The target is an RNA polymerase sigma-70 region 2 domain-containing protein from Clostridia.

Target sequence: MDAIYKKYCKCVYNFLYKLTNDIELSEELTQETFYTAIKKINTLNKKESIRTWLYQIAKNKWKDYLKKSKKANIDLDENTAENLVANYDIEEDMIAKDNIIEFYKKIHMLDIDTREIIYLKIIRNFTFKEISQILGKNEEWARTKFYRGKLKLKESLKDEK

Starting minibinder: SEEKKRLEKELKAVKQAMIEFMISLFNISIKKDLSDETYDAIYQEAKDIFDKKIDELEKLIAQ

In silico complex, binder last:
Amino acid sequence: MDAIYKKYCKCVYNFLYKLTNDIELSEELTQETFYTAIKKINTLNKKESIRTWLYQIAKNKWKDYLKKSKKANIDLDENTAENLVANYDIEEDMIAKDNIIEFYKKIHMLDIDTREIIYLKIIRNFTFKEISQILGKNEEWARTKFYRGKLKLKESLKDEK
Amino acid sequence: SEEKKRLEKELKAVKQAMIEFMISLFNISIKKDLSDETYDAIYQEAKDIFDKKIDELEKLIAQ
């Protein structure tokens, strides 16, 4: 299990759970926080950790949820929330390094074609069209191999329980 | 020049952030059992954002 990945998700979840006291809502807002993180990646600066940046997005998603659900009068203790995020800054540097190592370990168990496709897509950020051109195959072959490999990794996590 | 060195340092940081984000997204998609459609949508949105920033920096460096 990727303990570093869980710490990112757990950090955001714990922050939202302290605000919502609701498991299902906290899980939904955690997912929305990651969706929003993609759109706002250019607001991440060098002084700010990924955790601090994710906290800011999660806080805003919570405020947006409150406006939609007419719960706008719930006070957010900004000092408490910032202390929670600051406590995780050191772990972010560890997460980035270990995350890359664990990624390579995970895909190493896959067949060579599938490993190459996942590497080209995730590390080199090629499209499936570009991957197919590099490997001399068609785009659907590359796409199928990628998602089958992803399914195999998903199944291996269930077996390791 | 100092500005070119600063831009190259920022370009490296953005590329590293992209790798970290894409690995984290991949791991989340496996562990939380995100649908392939949801994973692909997030991946493509992130790639568009990162690619735009990388292209801007590369153009500035190349002048």

Every structure and binding outcome here is a computed prediction, not a measurement.

Q: Is the binder improved by Glu20→Arg/Ile30→Thr/Asp55→Glu?

A: It appears so, with a large predicted gain. On helix 1, Arg20 keeps its predecessor's contact with target Ala96. Thr30 gives up packing against target Lys150, Lys154 and Leu157, keeps Leu153 and hydrogen-bonds to Lys106. Position 55, on helix 2, makes no steady contact either way. The whole pose shifts, so no single mutation earns the credit. This candidate becomes the baseline.

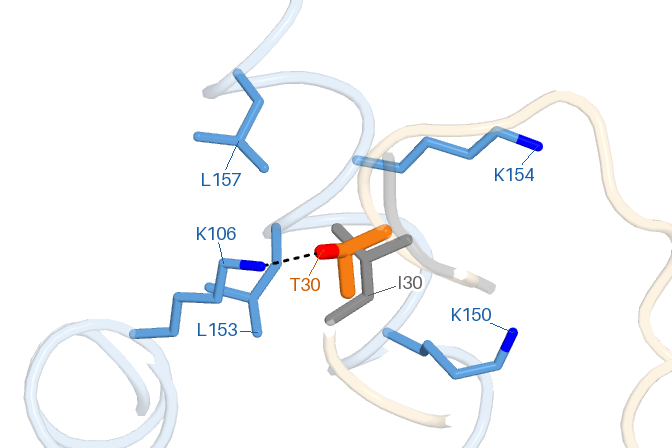
Ile30→Thr near target Lys106 and Leu153, with the old binder laid onto the new pose (old side chain gray, new orange, target residues blue). These views use one predicted model apiece and draw its polar contacts as dashes; some don't hold up in repeat predictions, and the text doesn't count them.

Q: Does Glu58→Trp help or harm binding?

A: It helps, the prediction says. This helix 2 position trades a salt bridge with target Lys7 for packing against it. A broad ring may suit lysine's long hydrocarbon stem, though contacts also rearrange along helix 1. Trp58 joins the baseline.

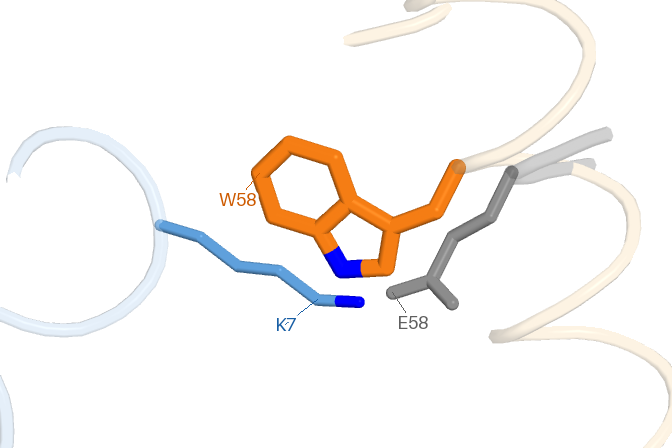
Glu58→Trp beside target Lys7.

Q: What is the impact of Glu8→Ile/Lys12→Arg/Tyr43→Leu on binding strength?

A: Predicted strength drops sharply, and no reliable pose emerges. In the baseline, Glu8 only grazes target Lys6, Lys12 rests on target Met94, and Tyr43 packs against target Lys121 while hydrogen-bonding to its backbone. Leucine cannot make that side-chain bond, a plausible but unisolated cause.

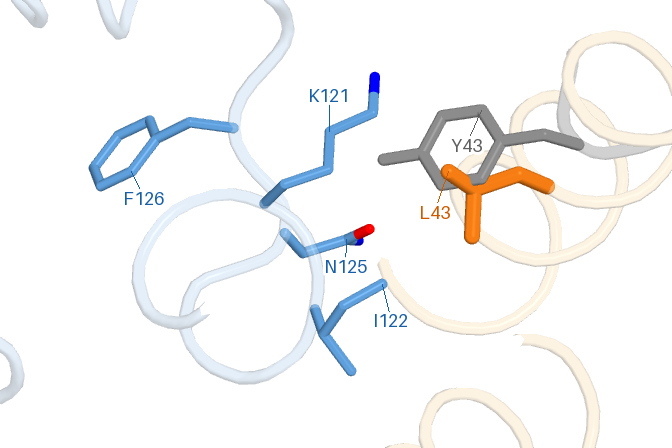
Tyr43→Leu near target Lys121, Ile122, Asn125 and Phe126.

Q: Does Glu8→Asn/Ser29→Arg/Glu55→Tyr improve the binder?

A: It appears not; predicted binding is far worse, with no dependable pose. Glu8 had little contact to lose, but Ser29 hydrogen-bonded to target Lys150, and Glu55 paired with target Lys7 in the baseline. Arginine may bring unwelcome bulk and positive charge to Lys150, while tyrosine cannot keep the salt bridge.

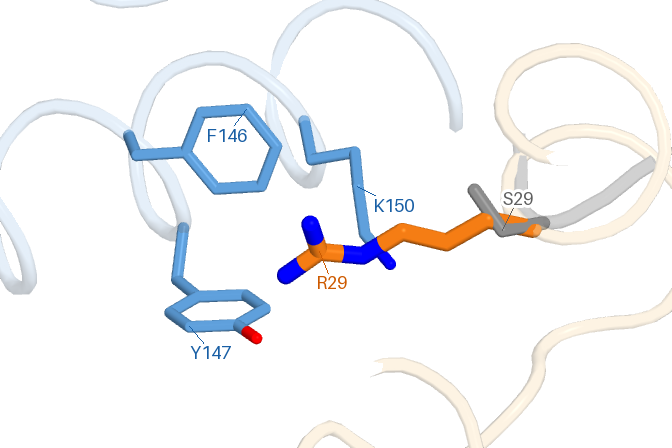
Ser29→Arg, laid onto the earlier pose, near target Phe146, Tyr147 and Lys150.

Q: Is Trp58→Phe a help or a harm?

A: A harm, in the model. Phenylalanine still lies against target Lys7, but its smaller ring probably covers less of it. Elsewhere, the binder gains hydrogen bonds to target Asn125, while its Tyr39 loses packing on target Tyr147. Trp58 stays.

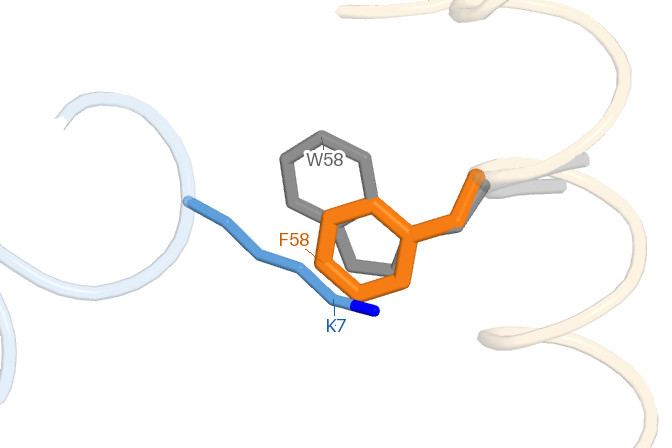
Trp58→Phe beside target Lys7.

Q: How does Thr30→Ile/Asp36→Glu/Thr38→Ile affect binding strength?

A: Predicted strength increases. Restoring Ile30 sacrifices the hydrogen bond to target Lys106 but extends packing from Leu153 to Lys150 and Lys154, a surface that plausibly suits a nonpolar side chain. On helix 2, Glu36 meets target Tyr147 as aspartate did, and position 38 has no steady contact before or after. Their shares cannot be separated, and all three enter the baseline.

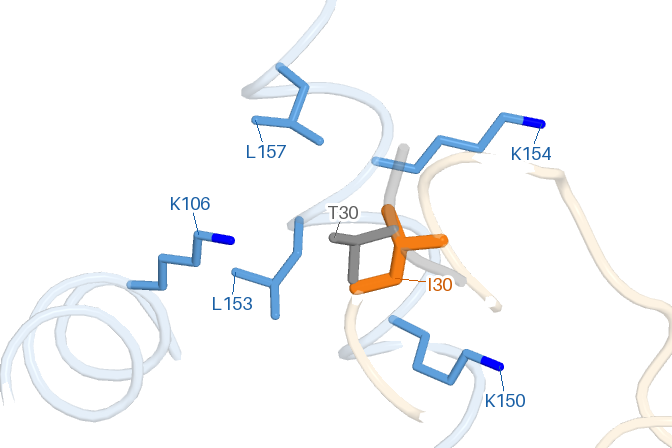
Thr30→Ile among target Lys106, Lys150, Leu153, Lys154 and Leu157.

Q: Is the binder improved by Phe26→Ile/Asp33→Lys/Trp58→Glu?

A: It appears not; predicted binding falls steeply and the pose becomes uncertain. Phe26, on helix 1, sat among target Phe103, Ile118, Ile122, Phe146, Lys150 and Leu153, a largely hydrophobic pocket that isoleucine may underfill. In the loop, Lys33 puts a positive charge where aspartate paired with target Lys154. The tryptophan against target Lys7 goes too.

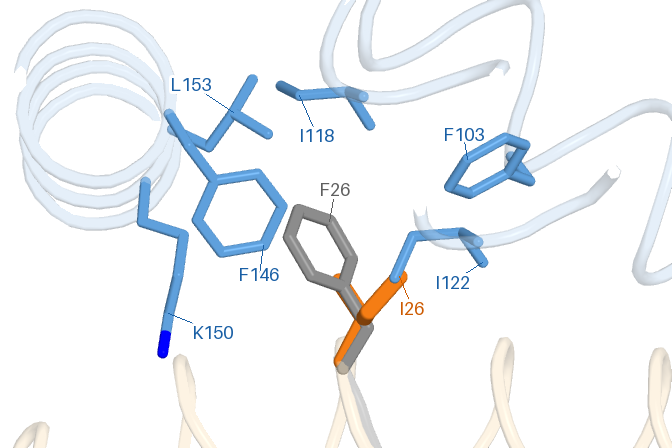
Phe26→Ile, laid onto the earlier pose, among target Phe103, Ile118, Ile122, Phe146, Lys150 and Leu153.

Q: Does Ile23→Val/Ser24→Asn/Trp58→Glu help or harm?

A: It harms predicted binding. On helix 1, the shorter Val23 keeps target Ile100 and Phe103 but swaps Ile123 for Ile122. Asn24 hydrogen-bonds to target Asn99, where serine had no steady partner, and Glu58 returns to its salt bridge with target Lys7. Losing tryptophan could explain the decline, so the other mutations remain hard to judge.

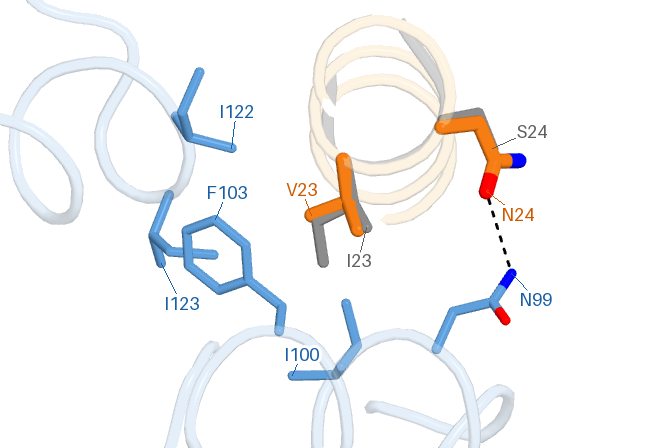
Ile23→Val/Ser24→Asn near target Asn99, Ile100, Phe103, Ile122 and Ile123.

Q: What does Met18→Ile do to binding strength?

A: Predicted strength is essentially unaffected. Methionine packs on target Asn125, whereas isoleucine only brushes it, suggesting that this helix 1 contact contributes little. The baseline keeps Met18.

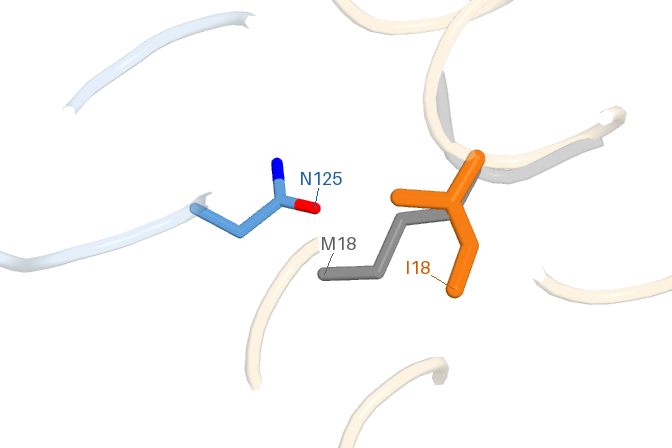
Met18→Ile beside target Asn125.

Q: Does Lys15→Leu/Glu36→Met/Tyr39→Gly make a better binder?

A: It appears not; the prediction is much worse, with no trustworthy pose. Lys15 formed a salt bridge with target Glu91, Glu36 touched target Tyr147, and Tyr39 packed on target Phe146 and Tyr147. Glycine removes that ring and may also loosen helix 2, making it a likely suspect.

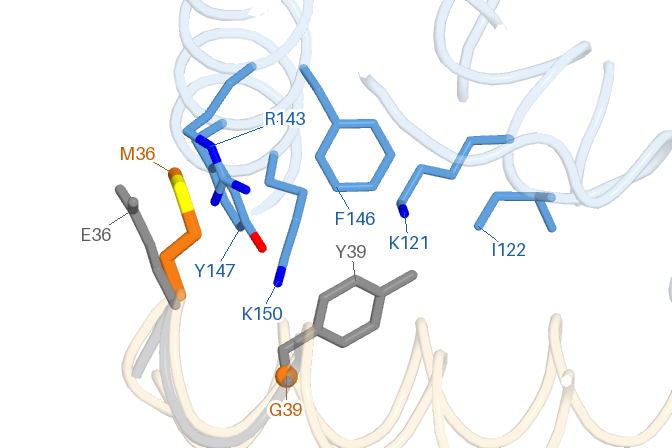
Tyr39→Gly/Glu36→Met, laid onto the earlier pose, near target Arg143, Phe146, Tyr147 and Lys150.

Q: Will Ile30→Asp/Tyr43→Gln/Lys47→Ser help or harm?

A: The model predicts great harm and finds no convincing pose. Aspartate puts a charge where Ile30 packed against target Leu153 and the neighboring lysines. On helix 2, Tyr43 hydrogen-bonded to the target backbone at Lys121 and Phe126, and Lys47 did so at Asn125. Shorter replacements may not reach those partners.

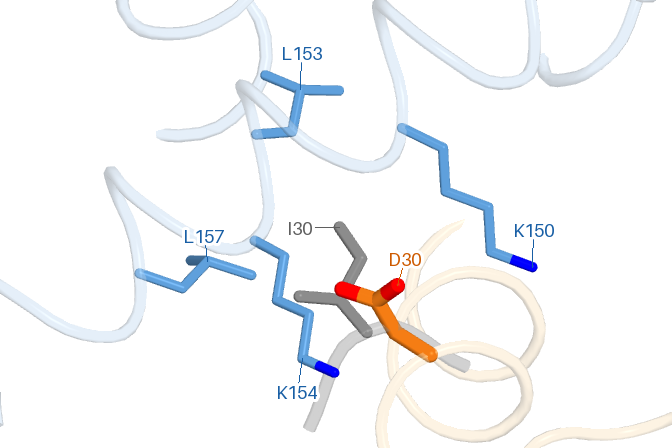
Ile30→Asp near target Lys150, Leu153, Lys154 and Leu157.

Q: What is the effect of Lys15→Arg/Arg20→Tyr/Tyr39→Lys?

A: Predicted binding strength decreases greatly, leaving the pose unresolved. The original residues met target Glu91, Ala96 and the Phe146/Tyr147 pair, respectively. Lys39 would replace a flat ring with a flexible positive side chain near target Lys150, which may fit poorly, though its effect is not isolated.

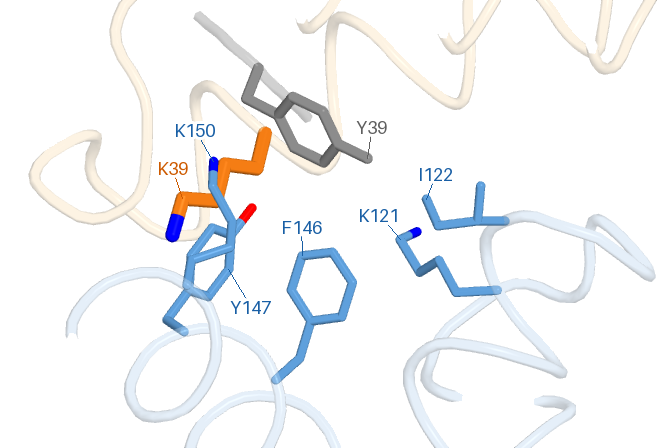
Tyr39→Lys, laid onto the earlier pose, near target Phe146, Tyr147 and Lys150.

Q: Is the binder improved by Glu36→Leu?

A: It appears not; predicted binding hardly changes. Position 36 moves from target Tyr147 to Phe128 and Phe146, natural partners for leucine. However, binder Tyr39 and Asp40 lose their contacts with Tyr147, so gains and losses may cancel. Glu36 stays.

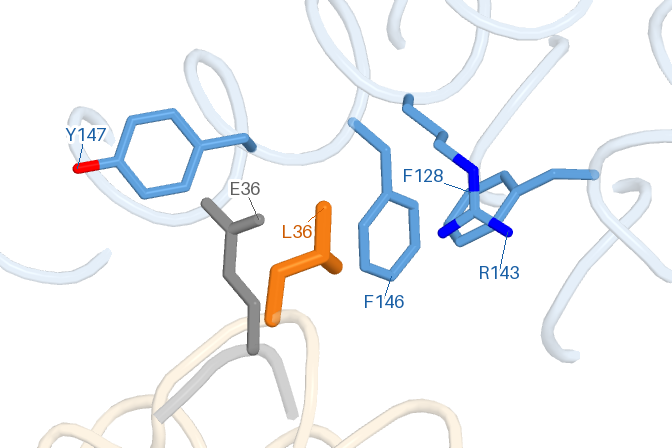
Glu36→Leu near target Phe128, Arg143, Phe146 and Tyr147.

Q: Does Tyr39→Phe/Ile42→Leu/Trp58→Glu help or harm?

A: It harms predicted binding badly. Phe39 lacks the hydroxyl but still packs on target Phe146 and Tyr147, and position 42 remains without a steady partner. The pose shifts, and binder positions 55 and 58 both lose target Lys7. These contacts do not fully explain so large a drop.

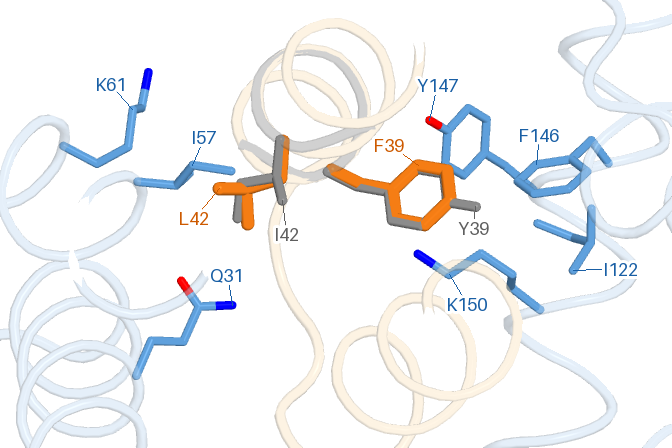
Tyr39→Phe/Ile42→Leu near target Ile122, Phe146 and Tyr147, with the old binder laid onto the new pose.

Q: How does binding strength respond to Lys15→Arg/Met22→Asn/Tyr39→His?

A: It stays about level in the prediction. Arg15 loses the salt bridge to target Glu91. Asn22 hydrogen-bonds to target Asn125 and the Ile122 backbone, where methionine made only glancing contact. His39 preserves ring packing on target Phe146 and Tyr147. The new bonds may offset the lost one, and the baseline stands.

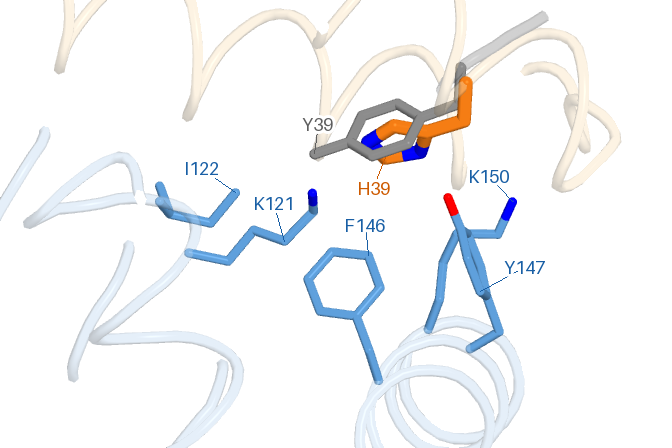
Tyr39→His near target Phe146, Tyr147 and Lys150.

Q: Is the binder improved by Met18→Gln/Glu36→Asn/Trp58→Glu?

A: It appears not; predicted binding worsens. Gln18 adds a hydrogen bond to target Asn125, Asn36 still touches target Tyr147, and Glu58 pairs with target Lys7. Losing tryptophan again accompanies a decline, although binder Ile30 also slips off target Lys150.

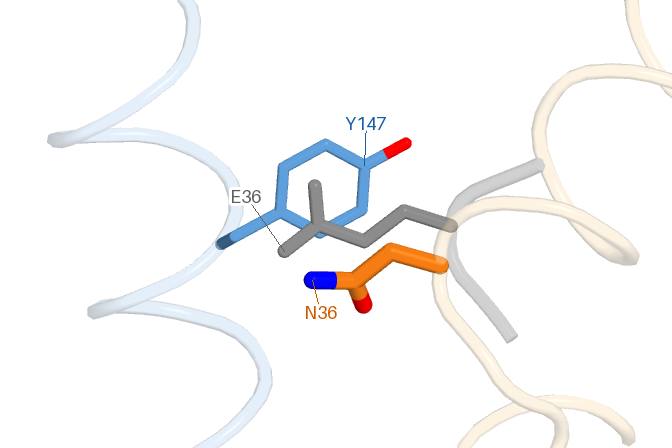
Glu36→Asn beside target Tyr147.

The best design carries Glu20→Arg/Asp36→Glu/Thr38→Ile/Asp55→Glu/Glu58→Trp, with Ile30 restored. It has a confidently modelled interface and is predicted to bind far better than the start.

Final sequence: SEEKKRLEKELKAVKQAMIRFMISLFNISIKKDLSEEIYDAIYQEAKDIFDKKIEELWKLIAQ

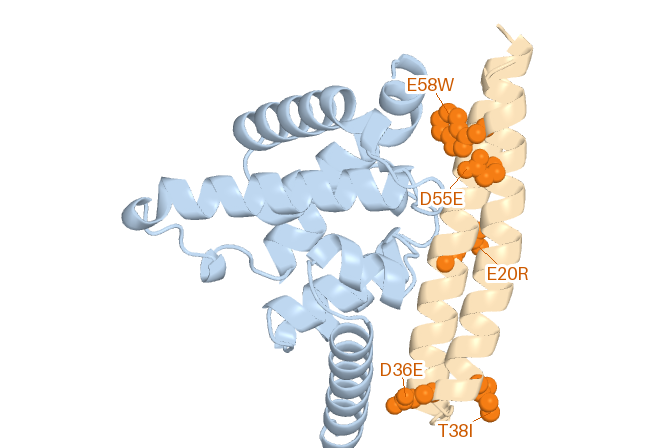
The final complex, with the target pale blue, the binder pale orange and side chains that differ from the start as orange spheres.

Against this target, the predictions favor a nonpolar face on helix 1: Ile23 against target Ile100 and Phe103, Phe26 in the neighboring pocket, and Ile30 by target Leu153. On helix 2, they favor a ring at position 39 against target Phe146 and Tyr147, with Tyr43 and Lys47 reaching the target backbone. Binder Ser29, Asp33 and Glu55 supply polar partners for target Lys150, Lys154 and Lys7. The clearest single preference is tryptophan at position 58, over both glutamate and phenylalanine, while positions 18 and 36 tolerate some change.

The predictions discourage shrinking Phe26 or Tyr43, removing the ring at 39, charging position 30, and placing positive residues at 29 or 33. Each warning comes from combined mutations, so the individual costs remain uncertain.